Scientist: The target is the bacterial Protein Smg homolog: MFERVLAVISIISQYIIEDIDVFDQEMEIVEDLMSLGFEPGEIEAAFNWIANLSQGIKGGDEVLEAEELGRYVRIFTAEEKRLLTNPARGYLMKLHRLDLVNAPLLEEIIDQAILLDTPAVGVEEIKMISTMVVMFSQSGAEAKNRFLQFIEADAEVMYH

The starting minibinder is: SSEEAEFVQSTLARLQRALDNGDPKLAKLYLMLMFAYYAASRLEEEGDEENEEIIERLEEFIEELEERIEEREEERRRRQR

In silico complex, binder last:
Amino acid sequence: MFERVLAVISIISQYIIEDIDVFDQEMEIVEDLMSLGFEPGEIEAAFNWIANLSQGIKGGDEVLEAEELGRYVRIFTAEEKRLLTNPARGYLMKLHRLDLVNAPLLEEIIDQAILLDTPAVGVEEIKMISTMVVMFSQSGAEAKNRFLQFIEADAEVMYH
Amino acid sequence: SSEEAEFVQSTLARLQRALDNGDPKLAKLYLMLMFAYYAASRLEEEGDEENEEIIERLEEFIEELEERIEEREEERRRRQR
Repeated sequence: MFERVLAVISIISQYIIEDIDVFDQEMEIVEDLMSLGFEPGEIEAAFNWIANLSQGIKGGDEVLEAEELGRYVRIFTAEEKRLLTNPARGYLMKLHRLDLVNAPLLEEIIDQAILLDTPAVGVEEIKMISTMVVMFSQSGAEAKNRFLQFIEADAEVMYH
Repeated sequence: SSEEAEFVQSTLARLQRALDNGDPKLAKLYLMLMFAYYAASRLEEEGDEENEEIIERLEEFIEELEERIEEREEERRRRQR
């Protein structure tokens, strides 16, 4: 489930905050996570997710050609349609259409969502995943603030 | 839940202010806090007994994050004096 994999990611982050190199200490951390009742697949998904994110997100700094920005339509694969709900895919396209994420960032968000390997990833999950990806990206503080303003306003409407 | 929504919204606002103040380390602490809270809240709503130790571990992390955030906020206030 999405929330269990997110919990693994959070617990691994606890080690990172304590200045532990999680890749050097992988066996000890896996034992800790197994003792909490996580499945090996959930643990593997979380470590792969963190490894992919920590290699650096190459998007955010690149300038897209105007024709790509104006008429960008991303066609989802059958696997992506199985894992991402129709509203989640629509939300992703909205982020790009509003210039909140560029094409490389959009692809990274999709890749990270697929790496979780959980069925039926919805709009709420995509908001959380996209926030993480954007905040760890090389986007400048102003671009990150524009993104956060959108997410905050959208969450407010959703809950009211 | 409305409590979850208020926490997420409040934490996003604090994250945004940390970026505005040029403090990316504090912003990352708020990001981690939001995610740990969201995960714990969703697992709690599921009510699955197998997740009880996981939820407790996340709550310990949330407390640790809140302490680190408070300490960093206090250091900033002292330096402005």

Colleague: Every structure and outcome here is a computed prediction, with no experimental confirmation.

Scientist: The first trial changes the binder by Tyr38Asp/Glu46Gln. Tyr38 rests against the target's Phe2, Leu6 and Met128, while Glu46 sits by the like-charged target Glu3. Does this impair binding?

Colleague: No, predicted binding stays about level, and the starting design remains the current lead. Asp38 keeps only Met128, while Gln46 hydrogen-bonds to Glu3. Lost packing and relieved repulsion may cancel out.

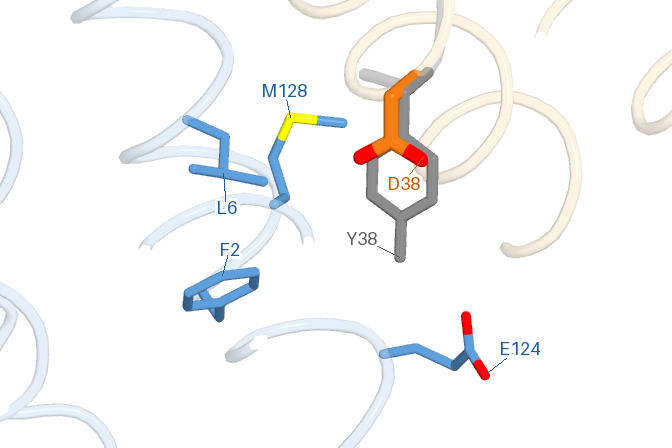
Tyr38Asp near target Phe2, Leu6, Glu124 and Met128, with the old side chain gray, the new one orange and target residues blue. Each close-up shows one of several predicted models, with close polar atoms joined by dashes; the description keeps to bonds found in a majority of the models.

Scientist: Leu12 in helix 1 grazes target Leu148, Ile151 and Glu152, and Leu29 in helix 2 grazes target Ile17. Does Leu12Ser/Leu29Ile improve or worsen binding?

Colleague: It worsens predicted binding sharply. Ser12 hydrogen-bonds to Leu148's backbone and Ile29 still grazes Ile17, but binder Leu15 and Leu19 lose target Met135. Helix 1 may sit less snugly, though neither change can be blamed alone.

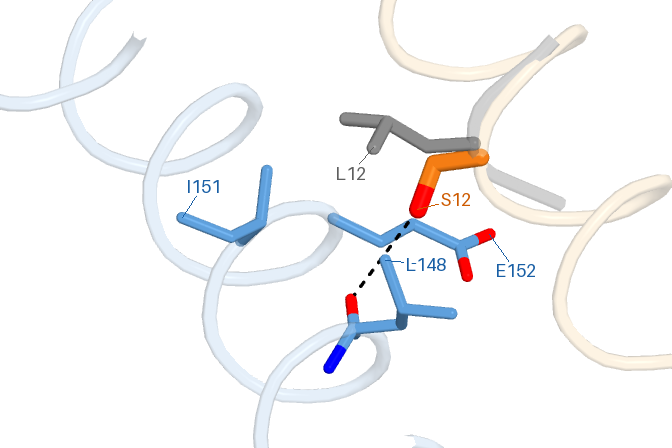
Leu12Ser beside target Leu148, Ile151 and Glu152.

Scientist: Arg57 in helix 3 lies against target Ile11 and Leu36, hydrogen-bonds to Gln14 and forms a salt bridge with Asp32. I can only afford improvements. Does Arg57Gly qualify?

Colleague: It doesn't; predicted binding goes down. Gly57 merely brushes Leu36. Arginine's long stem and charged tip apparently suit this mixed greasy and acidic patch, and glycine may also weaken the helix.

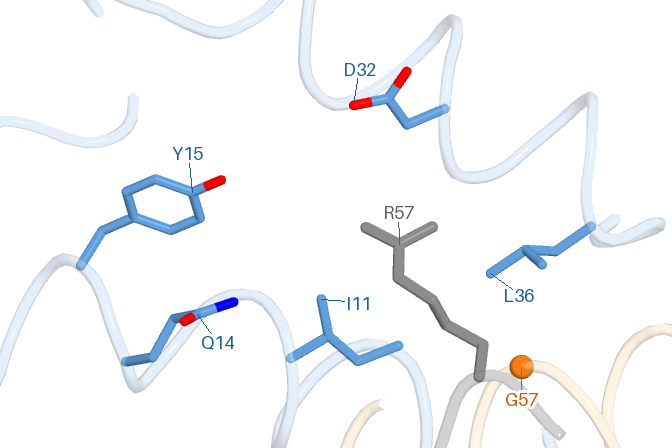
Arg57Gly with target Ile11, Gln14, Asp32 and Leu36.

Scientist: Back to Glu46 in helix 2, beside target Glu3. Verdict on Glu46Arg?

Colleague: Beneficial in the prediction, so it becomes the current lead. Arg46 forms a salt bridge with Glu3, and binder Leu43 gains contact with target Arg4. Turning repulsion into attraction likely explains the gain.

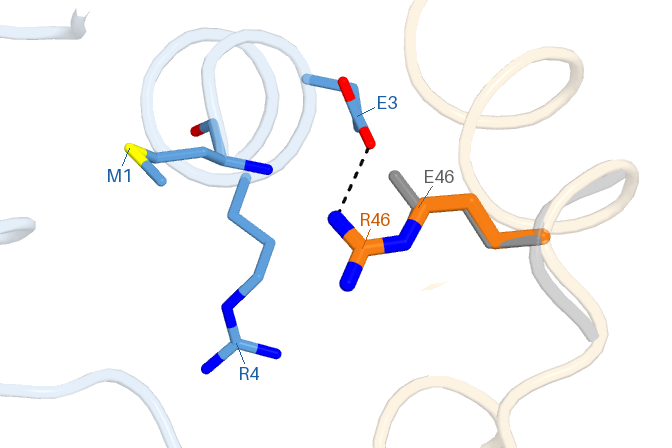
Glu46Arg near target Met1, Glu3 and Arg4.

Scientist: Leu31 nestles against target Met132, Met135 and Phe136. Glu64 hydrogen-bonds to target Gln14, close to the like-charged Glu18. Is binding better after Leu31Glu/Glu64Asp, or not?

Colleague: Not better; it's predicted to be worse. Glu31 keeps only Met135, and the shorter Asp64 makes no lasting contact. A charge on a hydrophobic patch and the lost hydrogen bond could both contribute.

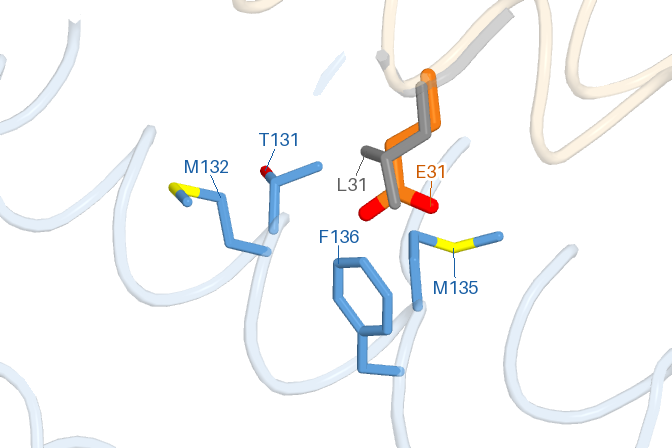
Leu31Glu facing target Met132, Met135 and Phe136.

Scientist: Phe35 in helix 2 touches target Leu6, Met128 and Met132. Phe61 in helix 3 covers target Ser10, Ser13, Gln14 and Ile17. Is it correct that Phe35Met/Phe61Tyr outperforms the current lead?

Colleague: Correct, as predicted, and both changes join Arg46 in the current lead. Met35 trades Met128 for Ile9 and Ser10, while Tyr61 adds hydrogen bonds to Ser13 and Gln14's backbone. Methionine's flexibility and tyrosine's hydroxyl may each help, but their shares are unknown.

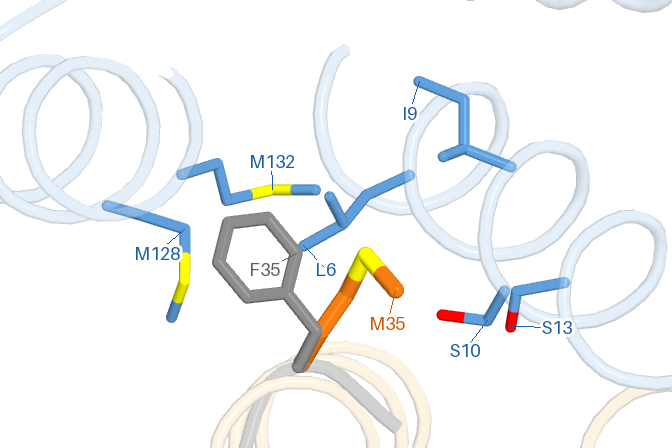
Phe35Met among target Leu6, Ile9, Ser10, Met128 and Met132.

Scientist: Arg46 now touches target Met1 and pairs with Glu3, while Arg57 pairs with target Asp32. Does Arg46Met/Arg57Tyr impair binding?

Colleague: Yes, modelled binding is impaired. Met46 still touches Glu3, and Tyr57 keeps Ile11, Leu36 and the Gln14 hydrogen bond. Both salt bridges vanish, however, suggesting that bulk cannot replace positive charge at one or both sites.

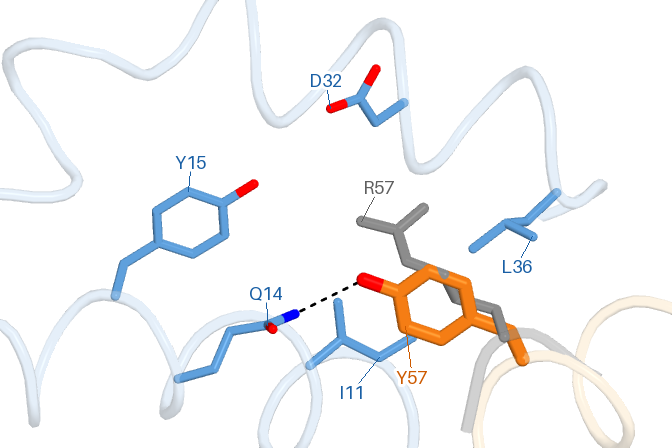
Arg57Tyr with target Ile11, Gln14, Asp32 and Leu36.

Scientist: Val8 has no consistent target contact, and Met34 leans on target Met128. Can you tell me whether Val8Ile/Met34Leu improves or worsens binding?

Colleague: Neither; the prediction looks neutral, so it isn't kept. Ile8 reaches target Tyr159 and Leu34 keeps Met128. These conservative swaps seem to preserve the packing without adding much.

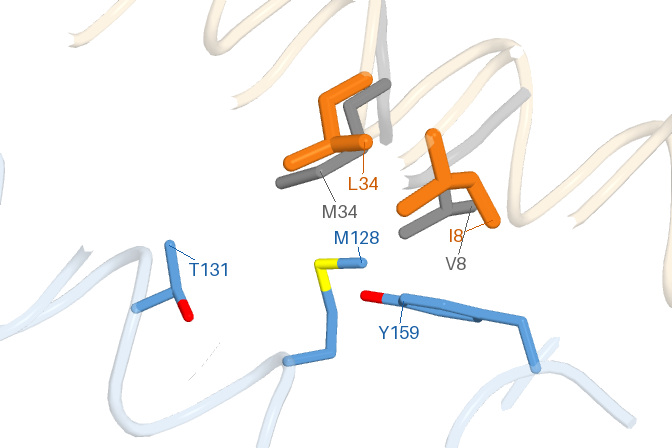
Val8Ile/Met34Leu with target Met128, Thr131 and Tyr159.

Scientist: Ala36 just brushes target Ser10, while Tyr61 covers Ser10, Gln14 and Ile17 and makes its hydrogen bonds. Does Ala36Ile/Tyr61Gln earn a place in a budget reserved for improvements?

Colleague: It doesn't; computed binding falls. Ile36 presses on Ser10. Gln61 bonds to Ser10's backbone and touches Ile11 and Gln14, but gives up Ile17 and tyrosine's hydrogen bonds. Losing the ring may be costly, though Ile36 could also crowd the site.

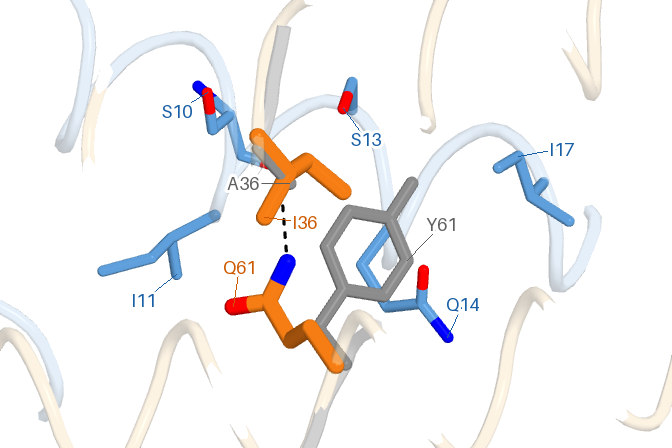
Ala36Ile/Tyr61Gln along target Ser10, Ile11, Ser13, Gln14 and Ile17.

Scientist: Glu53 skims target Ser35 and Leu36, one helical turn from Arg57 and its hold on target Ile11, Gln14, Asp32 and Leu36. Verdict on Glu53Asp/Arg57Ser?

Colleague: Predicted to be detrimental. Asp53 only skims Leu36, which is also Ser57's sole partner. Glycine, tyrosine and serine at 57 all forfeit the Asp32 salt bridge, a plausible shared cause, although only glycine is tested alone.

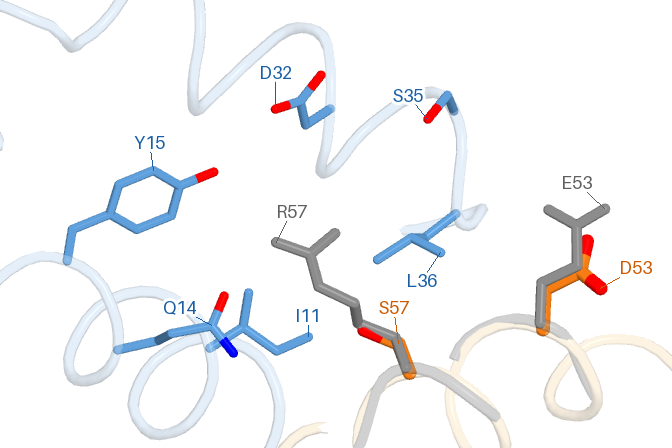
Glu53Asp/Arg57Ser near target Ile11, Gln14, Asp32, Ser35 and Leu36.

Scientist: Leu15 sits against target Met135 and Leu148, and Met35 against target Leu6, Ile9, Ser10 and Met132. Is binding better after Leu15His/Met35Gln?

Colleague: No, it's predicted to be far worse. His15 loses Leu148. Gln35 hydrogen-bonds to Ser10 and keeps Met132 but loses Leu6 and Ile9. Binder Leu19 and Asp20 also let go of target Asn145. Polar groups probably fit these largely hydrophobic sites poorly, though the two effects can't be separated.

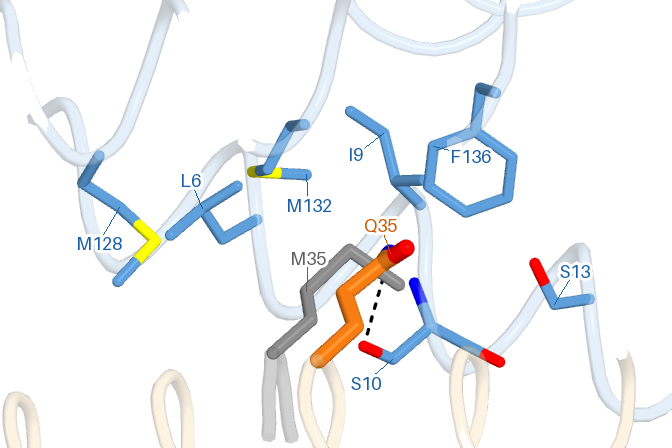
Met35Gln among target Leu6, Ile9, Ser10 and Met132.

Scientist: Lys28 in helix 2 lies along target Phe136. Would it be correct to say Lys28Arg outperforms the current lead?

Colleague: No, predicted performance is on par, and Lys28 stays. Arg28 has no persistent target contact, so that touch on Phe136 seems to contribute little.

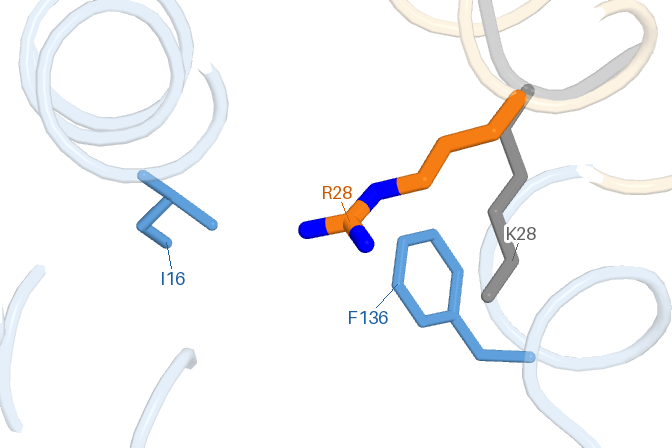
Lys28Arg near target Ile16 and Phe136.

Scientist: Ala13 in helix 1 hardly reaches target Glu152. Does Ala13Ser impair binding?

Colleague: No, predicted binding is left intact, but with no gain it isn't adopted. Ser13 hydrogen-bonds to Glu152, perhaps merely replacing bonds both groups could make with water.

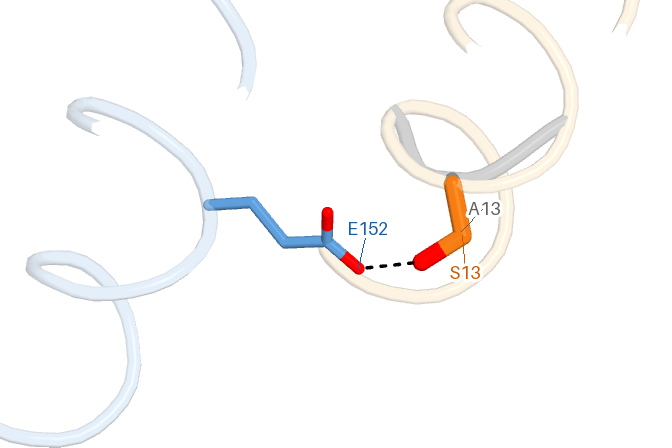
Ala13Ser beside target Glu152.

Scientist: Met32 in helix 2 contacts target Ser13 and Ile17. Does Met32Tyr improve or worsen binding?

Colleague: Neither, in the prediction, so Met32 stays. Tyr32 keeps both partners and adds target Phe136, but binder Met35 loses Leu6, Ile9 and Ser10. The larger ring may gain contact at its neighbor's expense.

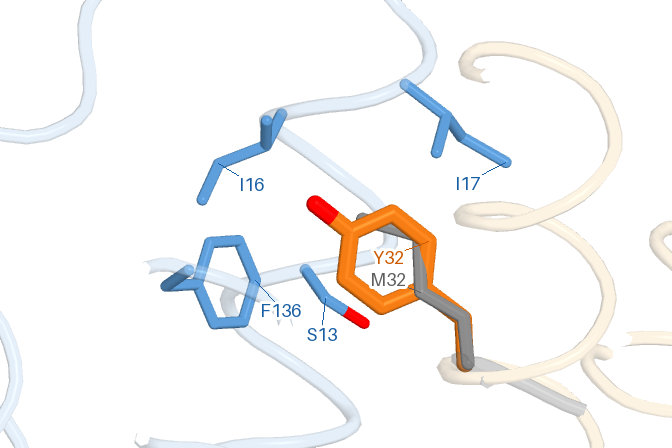
Met32Tyr with target Ser13, Ile17 and Phe136.

Scientist: Leu43 in helix 2 rests against target Glu3 and Arg4. If I'm paying only for improvements, does Leu43Arg qualify?

Colleague: It doesn't; predicted binding drops steeply. The variant has no reliably predicted arrangement on the target, so contacts can't explain the result. Repulsion from Arg4 or lost packing is only a guess.

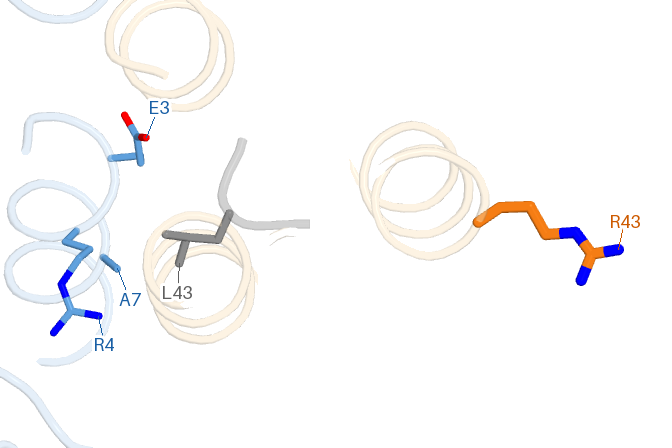
Leu43Arg laid onto the earlier design's pose, near target Glu3, Arg4 and Ala7.

Scientist: Which design is best overall?

Colleague: The one carrying Phe35Met/Glu46Arg/Phe61Tyr, which is predicted to bind better than the start through a confidently modelled interface: SSEEAEFVQSTLARLQRALDNGDPKLAKLYLMLMMAYYAASRLEERGDEENEEIIERLEEYIEELEERIEEREEERRRRQR

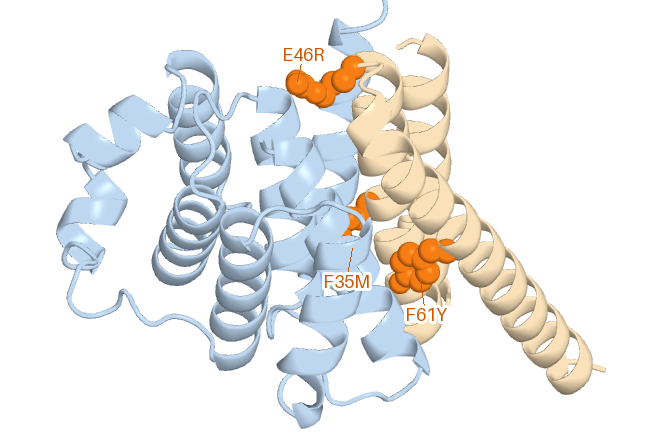
The final complex, with the target pale blue, the binder pale orange and side chains that differ from the start as orange spheres.

Scientist: So what does this target want from a binder?

Colleague: The predictions favor hydrophobic side chains at binder positions 15, 31 and 35, facing target Leu148, Met135, Met132 and Leu6, and an aromatic ring at 61, preferably tyrosine, by target Ser13, Gln14 and Ile17. Those preferences come from paired changes, as does the case for keeping Leu12. Single changes support arginine at 46 and 57, opposite target Glu3 and Asp32, and leucine over arginine at 43.

The predictions argue against polar groups in the hydrophobic patches, an acid facing Glu3, and giving up the salt bridge at 57. An extra contact or hydrogen bond, as at 13 or 32, is not by itself enough to improve predicted binding.